Side-chain replacements in a minibinder against a clostridial S24 family peptidase

The starting design is a 72-residue minibinder with one strand and three helices, modelled against an S24 family peptidase from Clostridia. Its strand pairs with a target strand, while its second and third helices cover a neighbouring, largely hydrophobic surface.

Target sequence: MEDCVKETYDVGHLAPEQTDFGVRISGDSMEPLYHTGDVAWIQKKDSLANGEIGIFYLNGNTYIKELHDEPDGVYLISLNQKYRSIQVLESDAFKIFGKVIGKCKGAEISGFH

Starting design: QFHYKIFFPKKYREPFEKAKEKVRGMSLEELEEFLLEALEELEEEEDDELWIRALMLAFLFQERREEERRRQ

Folding the sequences together gives this model.
């Protein structure tokens, strides 16, 4: 339980000044830019521009993806091309939580395991 | 499988512990309903504390769902 959840840390020297929280990456859907163990730094935002990477809630899942708001729909796209894009539908429970504004390796966080 | 662990600035430690305590004992269905209510409140009122609470609940729900999947 403890090794699966990290609650809070003082990360002021590693995170951009506008950072509101960090998310530790697990999995390969955002490779080659993000790898397992990396921490993505998130700024609170209600909207993102096309091509920006954010953190989203969609129908029970929390995702780190690239946002594309196109004339034919809204899509969440993985940087790793082996993953299919996800279309956001009007009936979906969808929330933009914020924008990824930086990253670091988890080993660089003081006291982080 | 995608597991995300969340890291907050120290100022959010207390709100996060409150969120964990609040959802302890909820079923997965109850937690999802609670999360959806928090998301609705956030839609009606822009507030940083509502935003961070909804975010914390989203991650707690995802973690709980992954734990239940592993037990099966």
């Amino acid at each position: 339980m403890e090794d699966c959840v990290k609650e809070t840390y003082d990360v002021g020297h590693l995170a951009p000044e506008q950072t509101d929280f960090g998310v530790r990456i697990s999995g390969d859907s955002m490779e080659p830019l993000y790898h397992t163990g990396d921490v993505a730094w998130i700024q609170k935002k209600d909207s993102l521009a096309n091509g920006e990477i954010g953190i989203f809630y969609l129908n029970g899942n929390t995702y780190i993806k690239e946002l594309h708001d196109e004339p034919d729909g809204v899509y969440l796209i993985s940087l790793n091309q082996k993953y299919r894009s996800i279309q956001v539908l009007e009936s979906d429970a969808f929330k933009i939580f914020g924008k990824v504004i930086g990253k670091c390796k988890g080993a660089e966080i003081s006291g982080f395991h | 499988q995608f597991h995300y662990k969340i890291f907050f600035p120290k100022k959010y430690r207390e709100p996060f512990e409150k969120a964990k305590e609040k959802v302890r004992g909820m079923s997965l269905e109850e937690l999802e309903e609670f999360l959806l209510e928090a998301l609705e409140e956030l839609e009606e009122e822009e507030d940083d504390e509502l935003w961070i609470r909804a975010l914390m609940l989203a991650f707690l729900f995802q973690e709980r769902r992954e734990e239940e999947r592993r037990r099966q």

Every structure and binding outcome here comes from computation, not experiment. Target residues are labelled as such, and all others belong to the binder. The backbones of K5 and F7 hydrogen-bond to target R24 and G22, while L39, W51 and L55 gather around target F97. Each candidate is made from the current lead, the best design so far.

The first candidate combines F7L, L55H and F61V. F7 lies against target Y9, R24, V39 and F112, L55 against target F21 and F97, and F61 against target G60. Predicted binding is far weaker, and the binder cannot be placed reliably. A polar histidine between aromatic rings is a plausible cause, though no replacement is isolated.

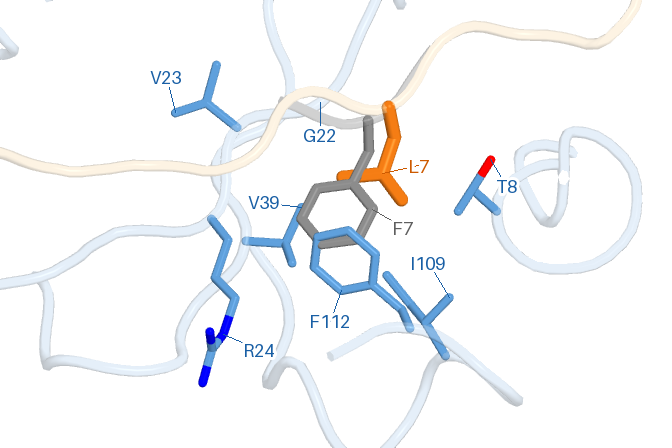
F7L near target R24, V39 and F112, with the old side chain gray, the new one orange and target residues blue. Each close-up shows one of several predicted models, with close polar atoms joined by dashes; the text counts only contacts that most of the models share.

W51E and F59H alter the third helix, where W51 meets target K44 and F97, and F59 meets target V23 and T62. This is a far poorer predicted binder, again without a dependable structure. Polar groups probably suit these hydrophobic contacts badly.

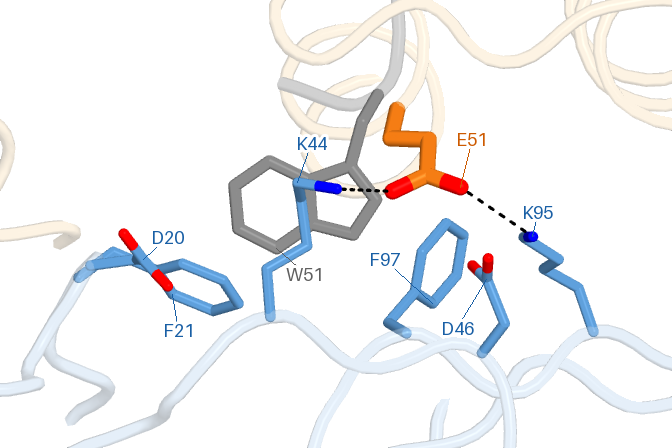
W51E beside target F21, K44 and F97.

Next come F2D, R13Q and W51F. F2 and R13 only graze the target, whereas W51 hydrogen-bonds to the backbone of target F97. The candidate is predicted to bind more tightly and becomes the current lead. D2 hydrogen-bonds to target D28 and S29 despite the nearby like charge, Q13 makes no lasting contact, and F51 trades the hydrogen bond for packing against target F21. Either new interaction could explain the gain.

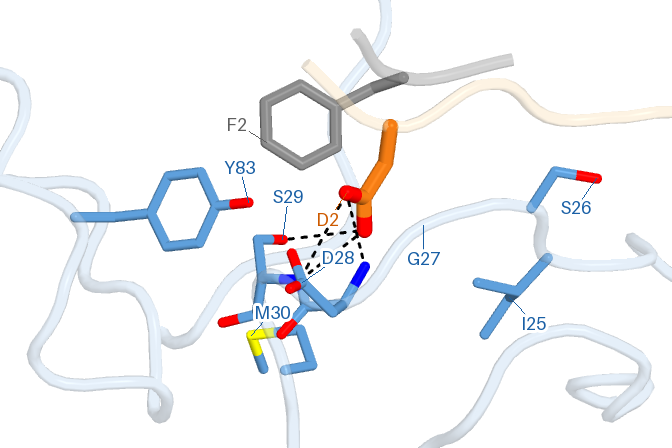
F2D with target G27, D28 and S29.

D2Y, Q13R and F51W put a ring at the loop contact and restore the other two starting residues. Predicted binding weakens. Y2 merely brushes target S26, H3 loses its backbone bond to that residue, and W51 leaves target F21. Aspartate may fit the loop better, but its effect remains entangled with the two reversions.

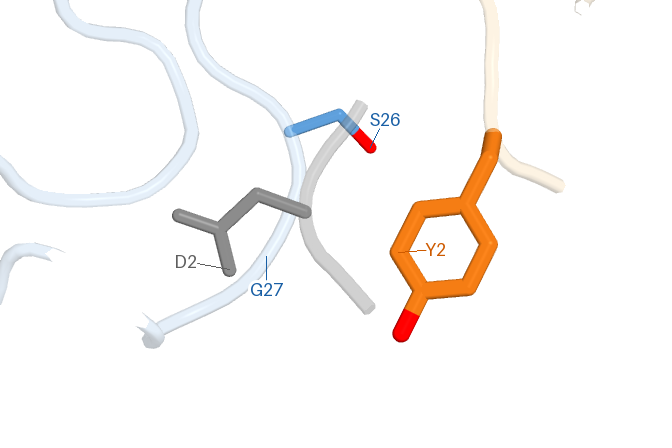
D2Y near target S26 and G27, with the old binder laid onto the new pose.

Another candidate carries K5E, L39I and E41R. K5 pairs with target R24 through its backbone, L39 touches target Y57, K95 and F97, and E41 has no steady partner. Predicted binding is essentially unchanged, so the current lead stays. E5 keeps the pairing, and I39 loses target F97 as A54 gains it, perhaps in compensation.

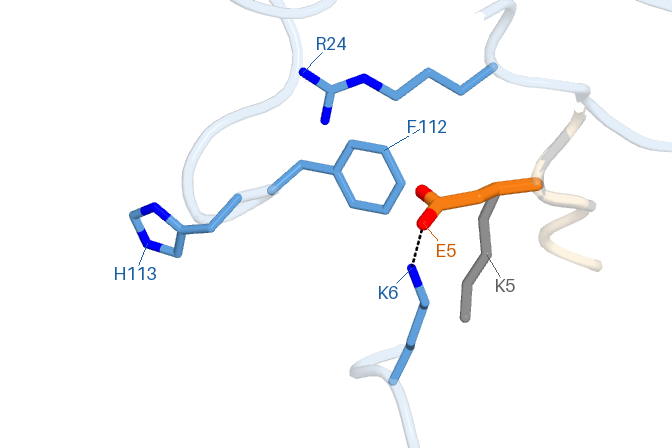
K5E near target R24 and F112.

Y4F, F7A and E43I follow. Y4 nestles among target V23, I25 and T62 to I64, F7 covers target G22, R24 and F112, and E43 skims target F94. The result is predicted to bind far more weakly. The binder shifts, F4 lacks the tyrosine's hydrogen bond to target I64, and A7 packs only against target F112. Lost bulk at position 7 may unseat the strand.

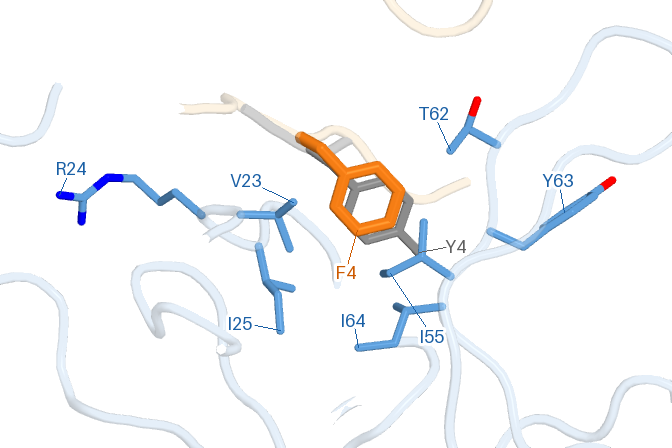
Y4F among target I25, Y63 and I64.

I6H and F59I replace residues resting on target F21 and on target I55 and T62, respectively. Predicted binding falls sharply. Both new side chains scarcely reach the target, and D2 loses part of its hold on the loop, suggesting that hydrophobic filling matters at one or both sites.

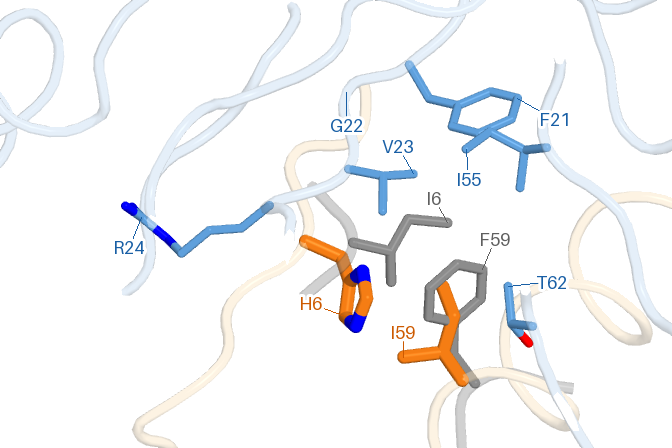
I6H and F59I with target F21, V23, I55 and T62.

I6Q revisits the contact with target F21, joined by E43N near target F94 and E46A near the like-charged target D46. This candidate is a poorer predicted binder. N43 gains a hydrogen bond to target K95 and the charge conflict disappears, but Q6 leaves target F21, a loss that probably outweighs both.

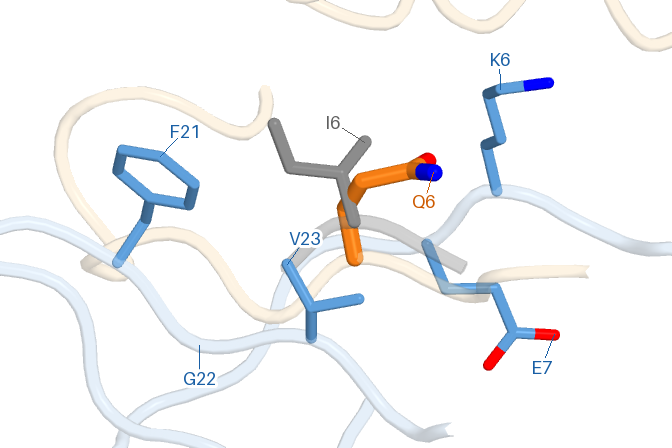
I6Q beside target F21 and V23.

A19L, L36E and F61L change all three helices. A19 has no stable target contact, L36 lightly touches target Y57 and A93, and F61 rests on target G60. Tighter predicted binding makes this the current lead. E36 packs against both its neighbours and hydrogen-bonds to target Y57, while L19 and L61 behave like their predecessors. A carboxylate meeting the tyrosine hydroxyl is the likeliest explanation, though it is not tested alone.

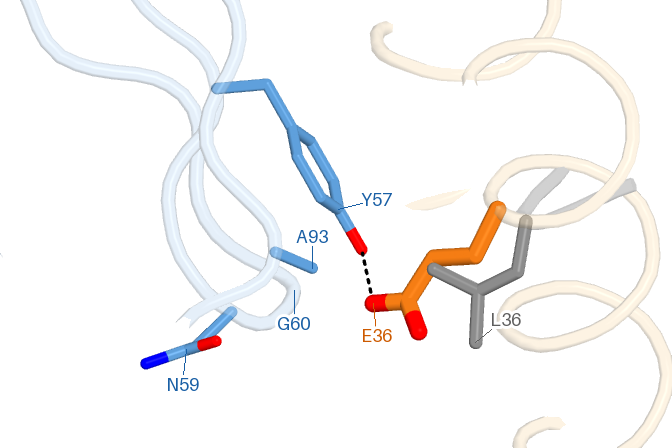
L36E with target Y57 and A93.

H3F, Y4L and F7I rework the strand, where H3 pairs with target S26, Y4 bonds to target I64, and F7 spans target Y9, G22 to R24 and V39. Predicted binding holds level, and the replacements are not kept. Backbone pairing survives, L4 packs without the hydrogen bond, and I7 retains target G22 and V39. Sizeable aliphatic groups apparently suffice here.

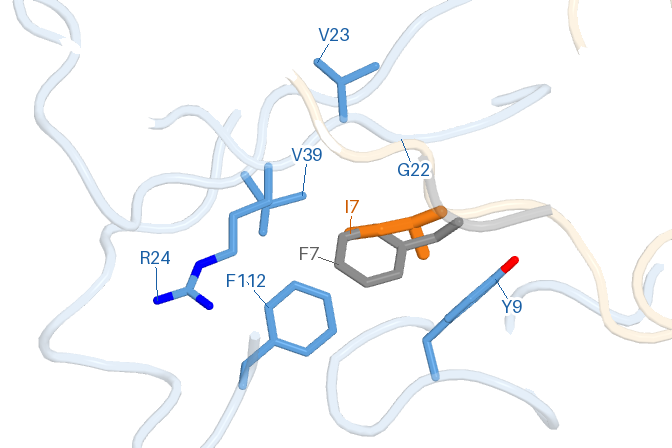
F7I near target G22, V39 and F112.

F7I returns at the same site with L35F and E46Y; L35 touches target Y57, and E46 lies near target D46. The combination is predicted to bind more weakly. F35 reaches target F97 and Y46 grazes target K44, but E36 and L39 both lose target Y57. Since F7I is tolerated in the preceding candidate, crowding by F35 seems the likelier cause.

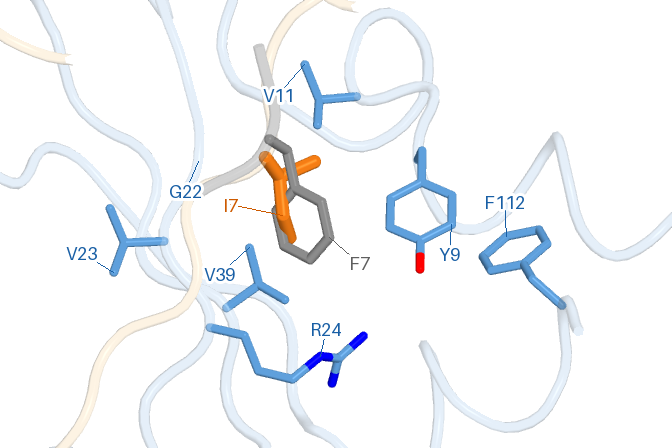
F7I near target V11, G22 and V39.

K5F, L35P and L61F affect contacts with target R24, Y57 and G60, respectively. A much poorer predicted binder results. F5 adds packing against target R24 and F112, but F61 leaves target G60 and E36 loses its hydrogen bond. Although P35 still touches target Y57, proline may distort the second helix.

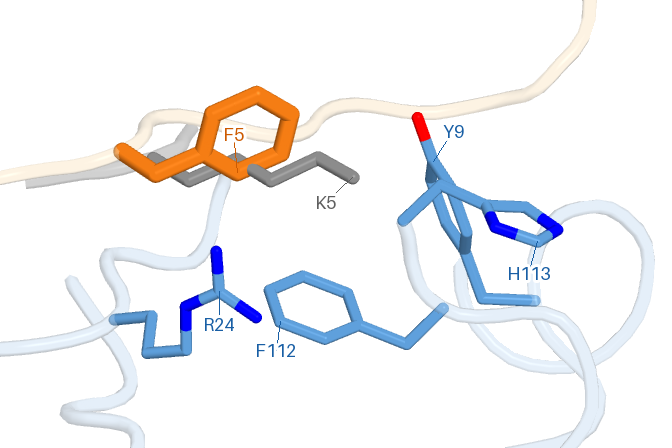
K5F beside target R24 and F112.

K10H changes a residue without a steady partner, and F51I replaces the ring lodged among target F21, K44 and F97. Predicted binding is much weaker. H10 remains unengaged and I51 only brushes target K44, so the missing aromatic packing is probably responsible.

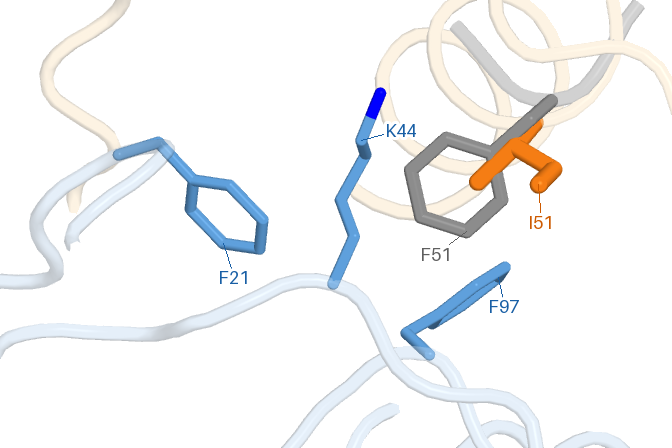
F51I among target F21, K44 and F97.

K5E, at the backbone pairing with target R24, now accompanies E32Q, whose glutamate skirts target Y57, N59 and G60. This pair gives a better predicted binder and is carried forward. E5 forms a salt bridge with target R24, Q32 settles on target G60, and Q1 engages target T62 and Y63. The earlier K5E candidate shows neither the bridge nor a gain, so any benefit from that charge appears to depend on context.

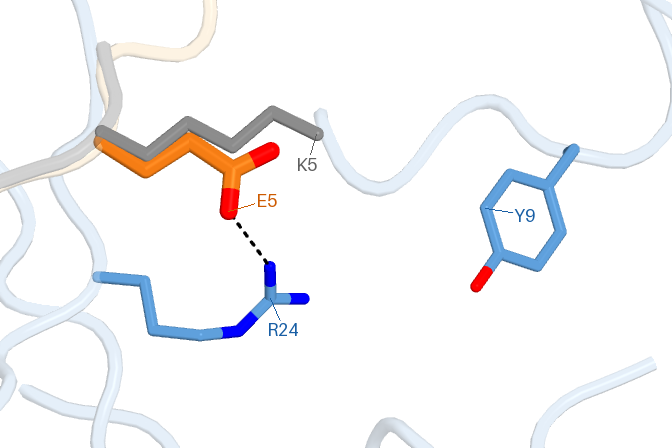
K5E with target Y9 and R24.

L39S, L42Y and L61Y come next. L39 contacts target Y57, K95 and F97, L42 just reaches target K95, and L61 covers target G60. The candidate is predicted to bind far more weakly. Y42 hydrogen-bonds to target K44 and D46 and Y61 keeps its contact, but S39 gives up nearly all the leucine's packing, which the new bonds seemingly cannot offset.

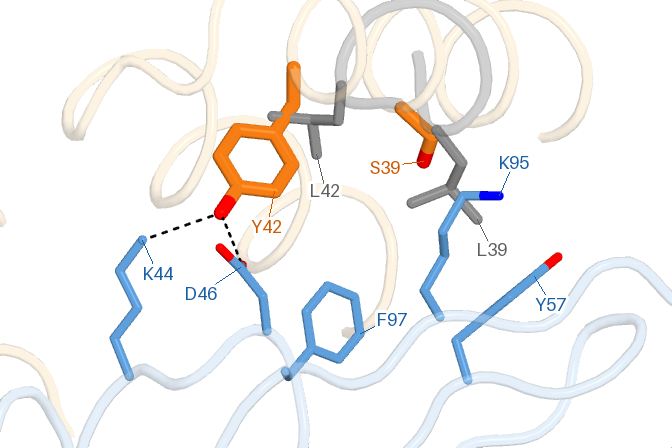
L39S and L42Y with target K44, D46, Y57, K95 and F97.

Y4L and Q62M replace the tyrosine bonded to target I64 and a glutamine with no consistent contact in the current lead. Predicted binding is about the same, and neither is adopted. L4 preserves the packing and M62 meets target T62, perhaps balancing the lost hydrogen bond and reduced packing by L39, F51 and F59.

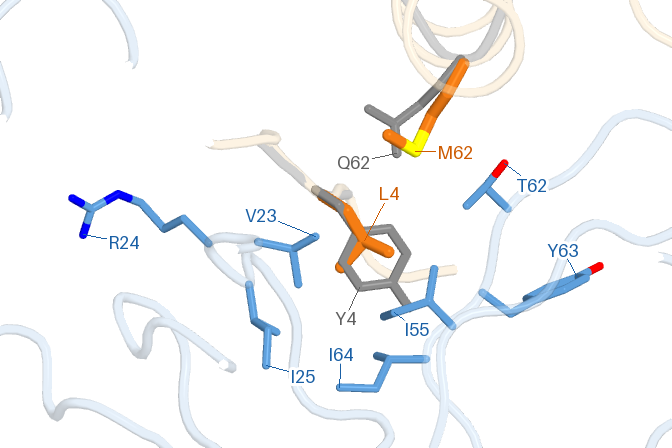
Y4L and Q62M near target I25, T62, Y63 and I64.

H3F, F7I and F8V involve the residues paired with target S26 and G22, plus the now unengaged F8. There is no appreciable change in predicted binding, and the current lead stands. Both backbone pairings persist, I7 keeps target V39 while losing target V11 and R24, and V8 stays free. The preserved strand register probably explains this tolerance.

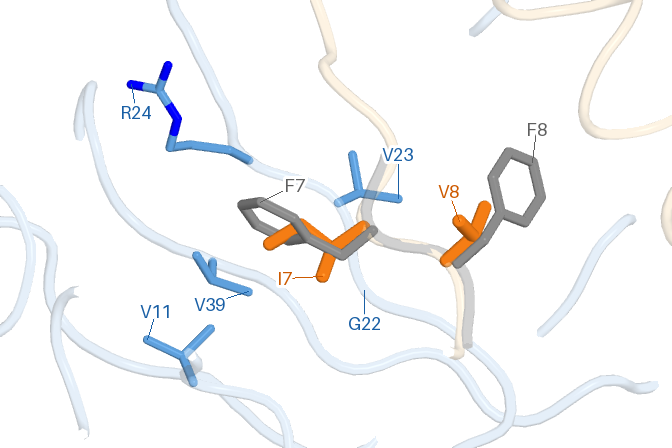
F7I and F8V near target G22, R24 and V39.

The best design overall is the candidate that adds K5E and E32Q, retaining F2D, R13Q, W51F, A19L, L36E and F61L. Its interface is modelled with confidence, and it is predicted to bind far more tightly than the starting design.

Final design: QDHYEIFFPKKYQEPFEKLKEKVRGMSLEELQEFLEEALEELEEEEDDELFIRALMLAFLLQERREEERRRQ

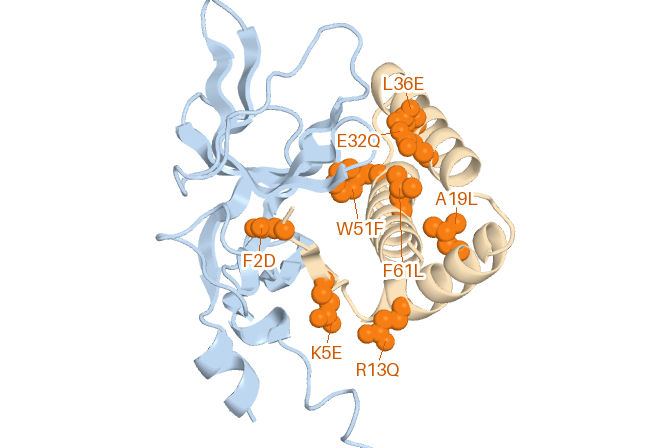
The final complex, with the target pale blue, the binder pale orange and side chains that differ from the start as orange spheres.

Against this target, the predictions favor a strand whose backbone pairs with target G22, R24 and S26, supported by substantial hydrophobic side chains: tyrosine or leucine at position 4, isoleucine at 6, and phenylalanine or isoleucine at 7. On the helices they favor L35, L39, F51, L55 and F59 over the surface formed by target F21, V23, I55, Y57 and F97. Around this core, the better predicted binders add polar partners, with D2 at the target D28 and S29 loop, E36 at target Y57, E5 at target R24 and Q32 at target G60.

Because replacements arrive in groups, these individual preferences remain inferences. The predictions argue against polar residues at positions 6, 39, 51, 55 and 59, alanine at 7, isoleucine at 51, and proline or a bulky ring at 35. They favor peripheral hydrogen bonds only while the hydrophobic core stays filled.